The target was a GIY-YIG domain-containing protein from Desulfovibrionaceae, possibly a single domain of it. The site comprised the edge of a β-sheet and the adjoining helices and loops.

Target sequence: MTPDSWQVYLLECADGTLYCGITCDMERRLAQHNGAAPGGARYTRGRRPVRLLASRACSCKADALRLECAIKAKPRHAKITFLLEGEKKQC

Starting nanobody (VHH): ELQLVESGGGLVQAGGSLTVSCAASGRTSLNLALGWSRQAPGKERELVAGISTYSITNYADSVKGRFTISRDNAKNTLYLQMNSLKPEDTAMYYCAAGTAWILGGRSLSGYDYWGQGTQVTVSG

All structures and binding outcomes were computed, not measured. Residues are numbered sequentially along each chain, not by an antibody scheme, and belong to the nanobody unless assigned to the target.

In the starting model, CDR3 paired with a target strand, with Thr99, Trp101 and Leu103 forming backbone hydrogen bonds to target Ala57, Ser55 and Leu53, respectively. CDR1 contributed Asn31 and CDR2 contributed Tyr54. Each mutant was compared with the parent sequence, meaning the best design up to that point.

With Ala100→Gly in CDR3, predicted affinity diminished. Alanine had packed against target Arg56 and Leu84, whereas the mutant could not be placed reliably on the target. Glycine removes the methyl group and loosens the backbone, and either effect may have weakened the strand pairing.

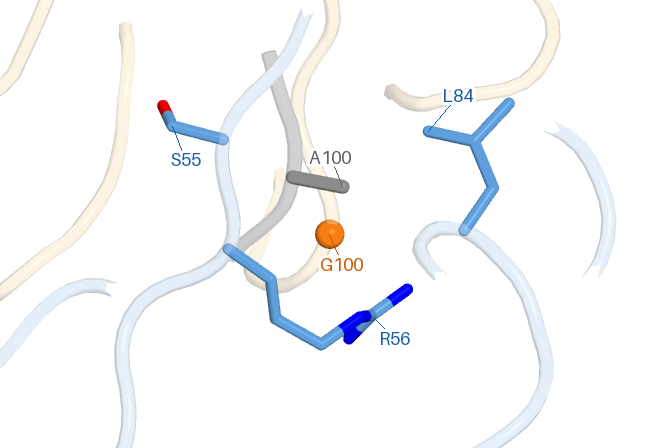
Ala100→Gly is overlaid on the parent pose, with the old side chain in gray, the new residue in orange and target Ser55, Arg56 and Leu84 in blue. Here and below, any dashes link polar atoms that lie close in one sampled model; only those that persist from model to model count as bonds in the text.

Ala100→Tyr with Ser109→Arg, both in CDR3, appeared to compromise modelled binding. Ser109 had only grazed target Leu84, and the mutant had no dependable pose. Tyrosine may have been too large for the space beside target Arg56 and Leu84, although its effect was not isolated.

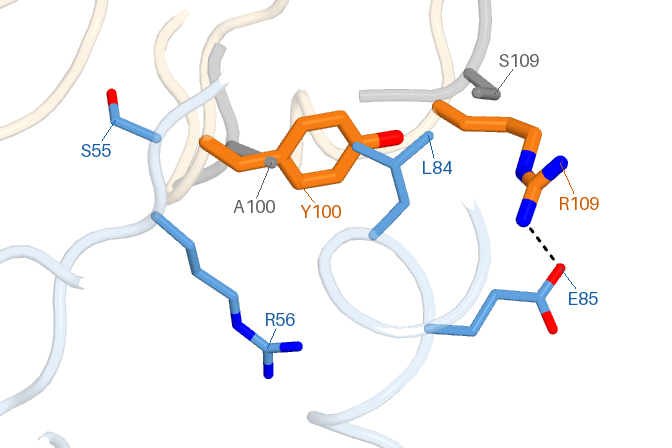
Ala100→Tyr and Ser109→Arg are shown with target Ser55, Arg56, Leu84 and Glu85.

For Ile102→Leu in CDR3, predicted binding was flat. Leucine kept the contact with target Leu84 but lost that with target Ala54, while nanobody Leu30 gained packing against target Cys58 and Ser59. The position seemed to tolerate different branching, and isoleucine was kept.

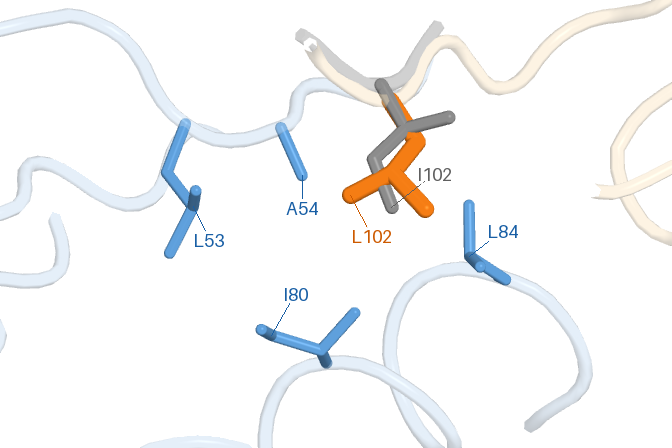
Ile102→Leu is shown with target Leu53, Ala54, Ile80 and Leu84.

With Asn31→Arg and Ala100→His, computed affinity fell below that of the parent sequence. Asn31 had formed a hydrogen bond to target Ser5, but the mutant's placement was too uncertain to assign contacts. The result was consistent with a ring crowding position 100, though arginine could also have contributed.

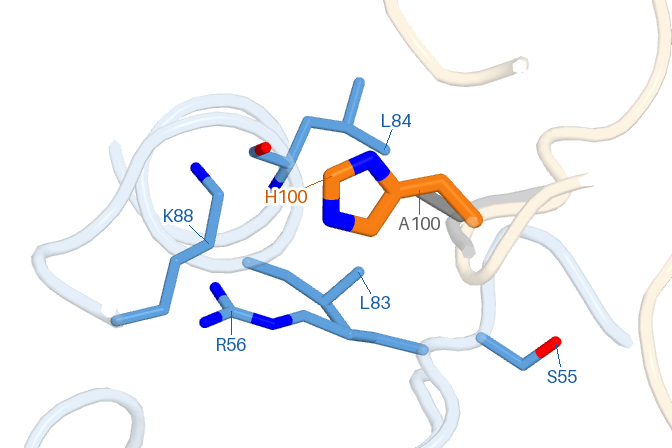
Ala100→His is shown with target Ser55, Arg56, Leu83, Leu84 and Lys88.

Ile102→Val appeared neutral in the prediction. Valine packed against target Ile80 instead of Ala54 and still reached target Leu84. An aliphatic side chain against this hydrophobic helix surface apparently sufficed, and the parent sequence was unchanged.

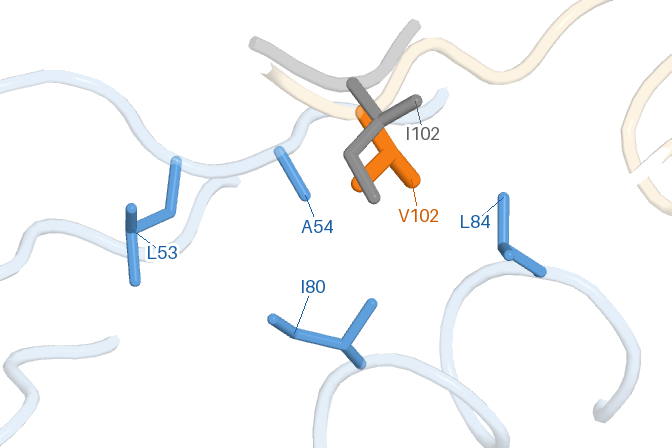
Ile102→Val is shown with target Leu53, Ala54, Ile80 and Leu84.

For Thr53→Gly in CDR2 with Leu103→Pro in CDR3, predicted binding was down. Thr53 had scarcely met target Gln7, whereas Leu103 had packed against target Arg51 and Leu53. No reliable complex emerged. Proline lacks an amide hydrogen and fits β-strands poorly, so disrupted pairing with target Leu53 was a plausible but unproven cause.

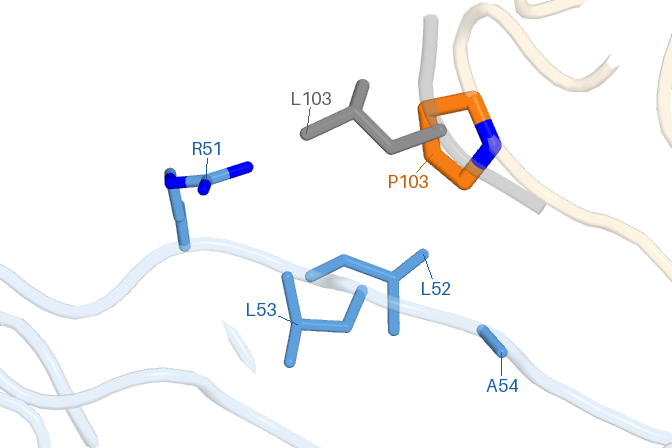
Leu103→Pro is shown with target Arg51, Leu52, Leu53 and Ala54.

With Tyr54→Asn and Ile56→Leu in CDR2, predicted affinity was retained. Asparagine kept tyrosine's contact with target Met26 but not with target Gln7. Position 56 stayed peripheral, still brushing target Leu52 but no longer target Leu30, and nanobody Asp112 gained a salt bridge to target Lys88. The aromatic ring seemed dispensable, but neither mutation was carried forward.

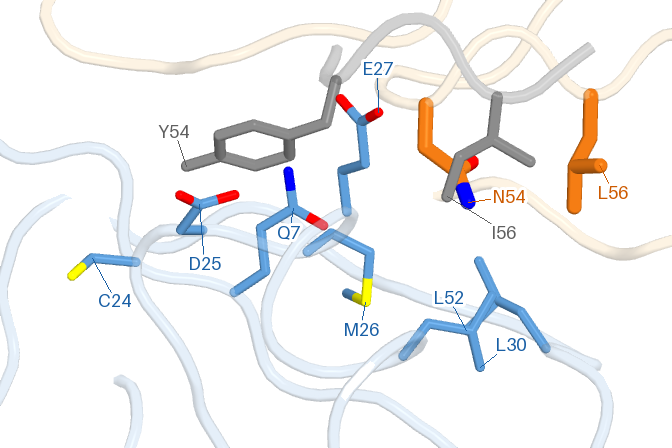
Tyr54→Asn and Ile56→Leu are shown with target Gln7, Met26, Glu27, Leu30 and Leu52.

Tyr54→Asn with Thr99→Arg appeared to leave modelled binding unchanged. Asparagine again contacted only target Met26. Arg99 preserved the backbone bond to target Ala57 and formed a salt bridge with target Glu87, but also lay against the positively charged target Arg56. Attraction and repulsion may have offset each other, and the pair was not adopted.

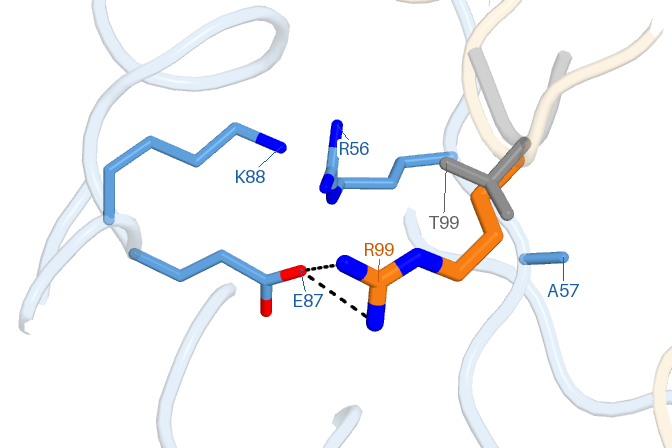
Thr99→Arg is shown with target Arg56, Ala57, Glu87 and Lys88.

For Tyr54→Ile, predicted binding was up. Isoleucine packed against target Met26 and Glu27, where tyrosine had met target Gln7 and Met26. In CDR3, Thr99 gained packing against target Ala57, and Ile102 against target Ile80. A compact hydrophobic residue probably suited the helix surface better than a large ring or a polar amide. This mutant became the parent sequence.

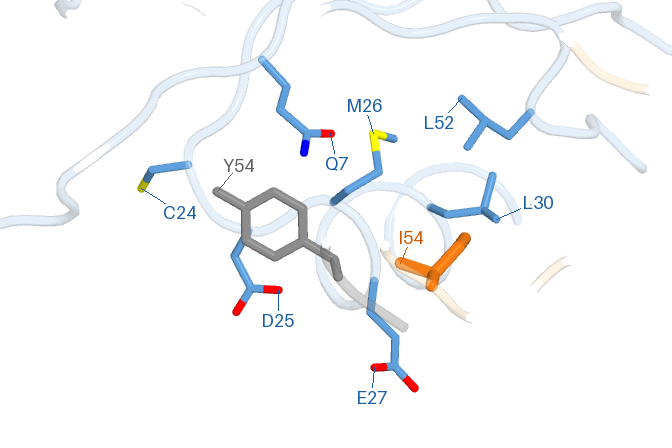
Tyr54→Ile is shown with target Gln7, Met26, Glu27, Leu30 and Leu52.

With Thr99→Arg alone, computed affinity stayed near that of the parent sequence. Arginine kept the backbone bond and packing with target Ala57 and added contact with target Arg56, whose like charge may have cancelled any benefit. Threonine was retained.

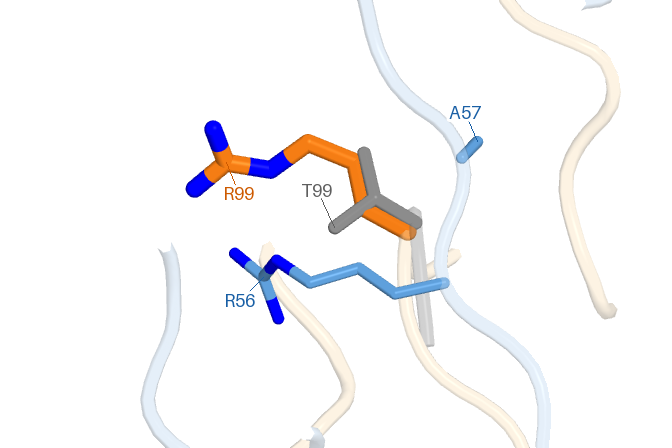
Thr99→Arg is shown with target Arg56 and Ala57.

Thr99→Lys with Ala100→Val appeared to boost predicted binding. Lysine maintained threonine's contacts with target Ala57, valine maintained alanine's with target Arg56 and Leu84, and Ile102 lost contact with target Ala54. Valine favors strand geometry and may have filled the space more fully, but neither mutation could be credited alone. Both were carried forward.

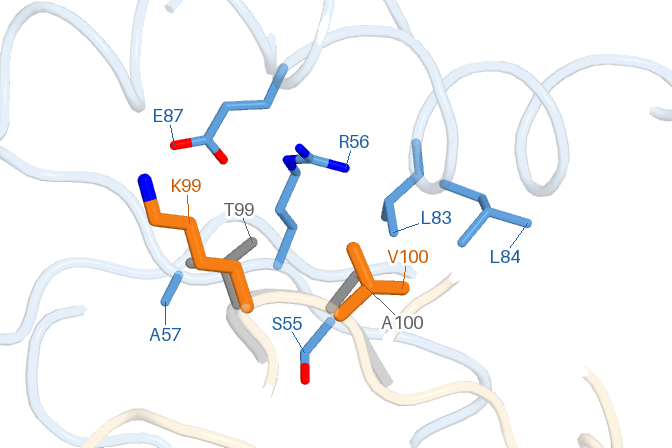
Thr99→Lys and Ala100→Val are shown with target Arg56, Ala57, Leu83, Leu84 and Glu87.

For Lys99→Arg, expected binding was level. Both residues packed against target Ala57 and bonded to its backbone, although arginine brought its charge close to target Arg56. The main chain apparently mattered more here than the side chain, and lysine was kept.

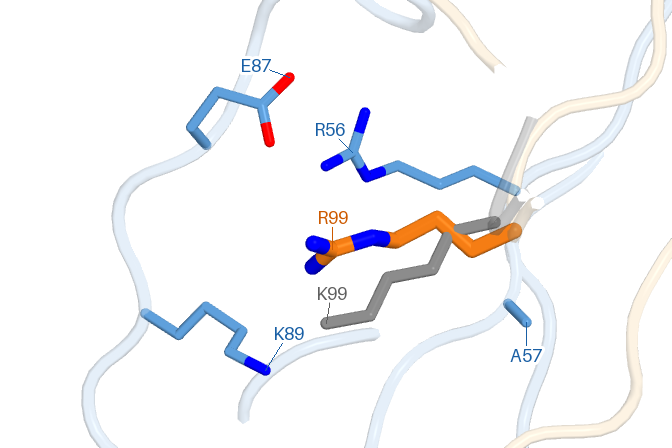
Lys99→Arg is shown with target Arg56, Ala57, Glu87 and Lys89.

With Gly105→Arg in CDR3, predicted affinity improved over the parent sequence. Neither residue made a persistent target contact, although Ser109 now packed against target Leu84. The contacts did not clearly explain the gain. Arg105 was carried forward.

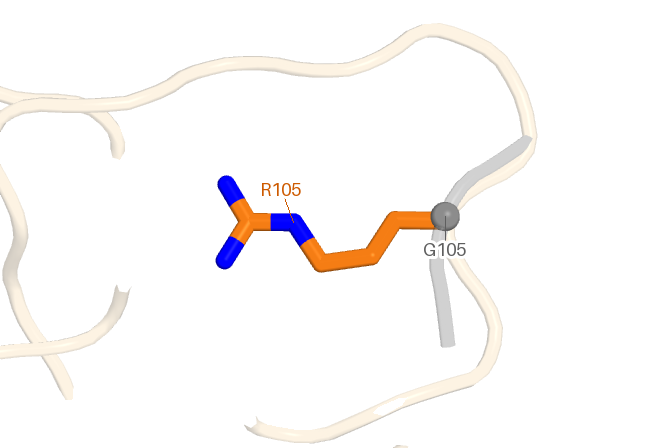
Gly105→Arg is shown with no target residue near enough to be drawn.

Ile54→Trp with Val100→Leu appeared to compromise modelled binding severely. Tryptophan kept contact with target Met26 but lost target Glu27, while leucine, like valine in the parent sequence, met target Arg56, Leu83 and Leu84. The nanobody shifted, and Ser109 lost its packing against target Leu84. Extra bulk at either position, or both, may have displaced it.

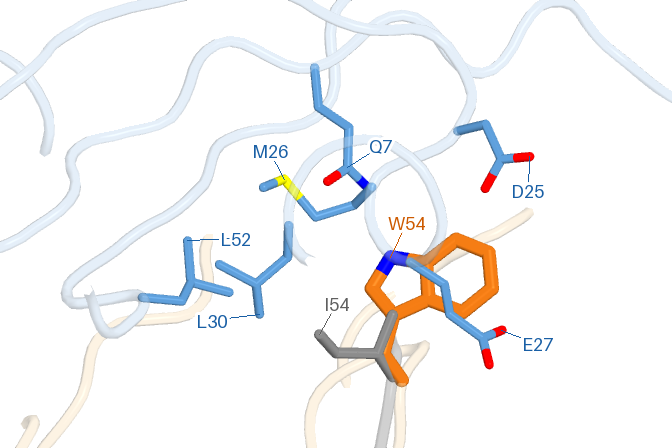
Ile54→Trp is shown with target Gln7, Met26, Glu27, Leu30 and Leu52.

For Asn31→Leu in CDR1 with Gly110→Leu in CDR3, predicted binding rose. Leu31 gave up asparagine's contact with target Ser5, and Leu110, like glycine, only skimmed target Leu84. The nanobody repositioned, bringing its Leu30 against target Ala57 and its Leu32 against target Gln7 and Ser55. Meanwhile, Ile56, Lys99 and Val100 lost packing against target Leu52, Ala57 and Leu83, respectively. The benefit seemed indirect, perhaps from better seating of CDR1, and could not be assigned to either mutation. Both entered the parent sequence.

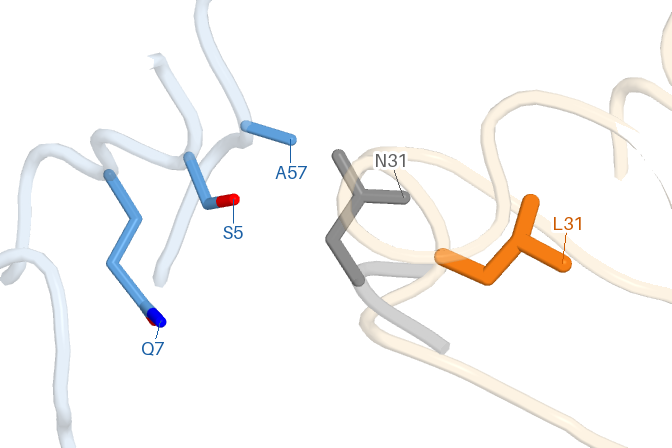
Asn31→Leu is shown with target Ser5, Gln7 and Ala57.

With Leu30→Ile in CDR1 and Trp101→Leu in CDR3, computed affinity diminished sharply. Ile30 made only glancing contact with target Ser5 and Ala57. Leu101 kept the backbone bond to target Ser55 but lost tryptophan's packing against target Leu52. Leu103 then packed against target Leu52 instead of Arg51 and Leu53, and framework Asn73 gained packing and a backbone bond with target Met1. Loss of the broad indole surface was a plausible cause, as was looser CDR1 packing.

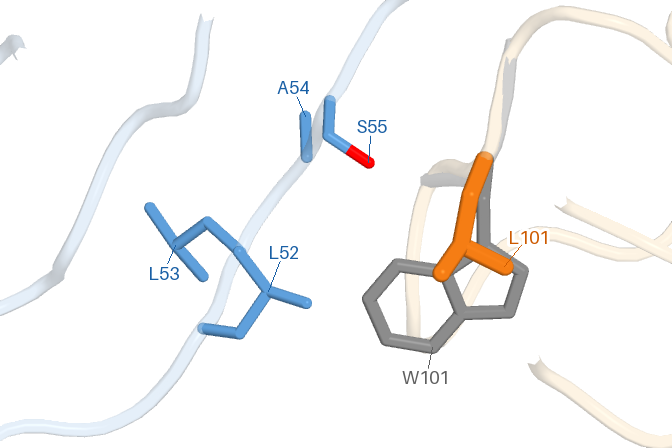
Trp101→Leu is shown with target Leu52, Leu53, Ala54 and Ser55.

Leu32→Tyr in CDR1 appeared to weaken predicted binding. Leucine had nestled among target Gln7, Ser55, Arg56 and Ala57, of which tyrosine reached only the last. The pose changed, and nanobody Leu30 lost contact with target Ala57. The longer, rigid side chain probably did not fit the space that leucine had occupied.

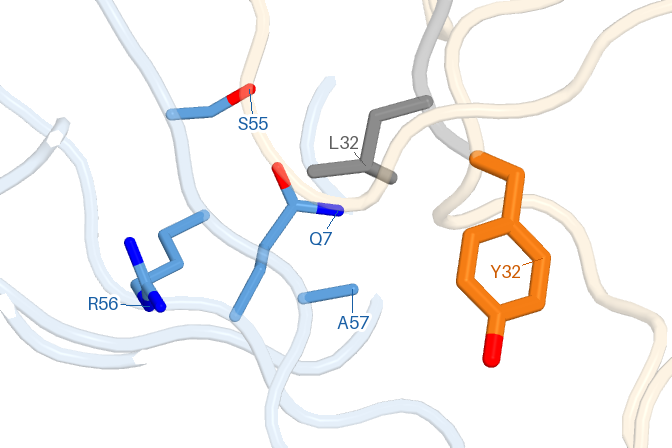
Leu32→Tyr is shown with target Gln7, Ser55, Arg56 and Ala57.

The best design of the series combined Asn31→Leu, Tyr54→Ile, Thr99→Lys, Ala100→Val, Gly105→Arg and Gly110→Leu. It was predicted to bind far better than the starting nanobody, and its interface was modelled with confidence.

Final sequence: ELQLVESGGGLVQAGGSLTVSCAASGRTSLLLALGWSRQAPGKERELVAGISTISITNYADSVKGRFTISRDNAKNTLYLQMNSLKPEDTAMYYCAAGKVWILGRRSLSLYDYWGQGTQVTVSG

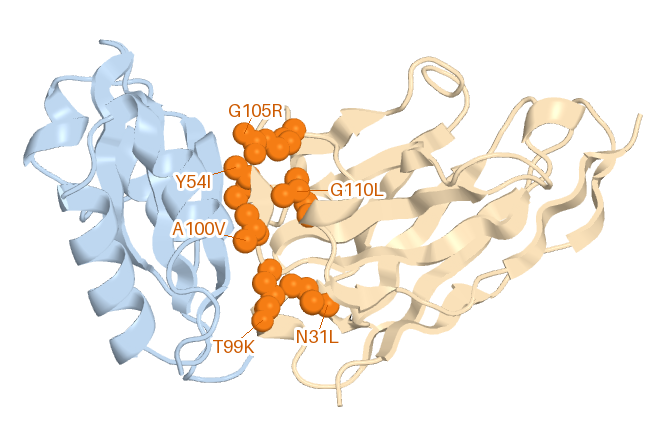
The final complex is shown with the target in pale blue, the nanobody in pale orange and the side chains that differ from the start as orange spheres.

Overall, the predictions favored a CDR3 strand paired through positions 99, 101 and 103 with the backbone of target Ala57, Ser55 and Leu53, and reinforced by hydrophobic packing. The preferred arrangement placed a small nonpolar side chain at 100 against target Arg56 and Leu84, tryptophan at 101 against target Leu52, an aliphatic residue at 102 against target Leu84, and leucine at 103 against target Arg51 and Leu53. Position 99 accepted threonine, lysine or arginine. Beside the strand, the models favored compact hydrophobic residues, with Ile54 against target Met26, Glu27 and Leu52, and nanobody Leu30 and Leu32 around target Ala57. Arg105 and the Leu31/Leu110 pair were also favored, despite little direct contact. The predictions argued against glycine at 100 and tyrosine at 32. On the less specific evidence of double mutants, they also disfavored rings or leucine at 100, tryptophan at 54, proline at 103, and replacing Leu30 and Trp101 with isoleucine and leucine.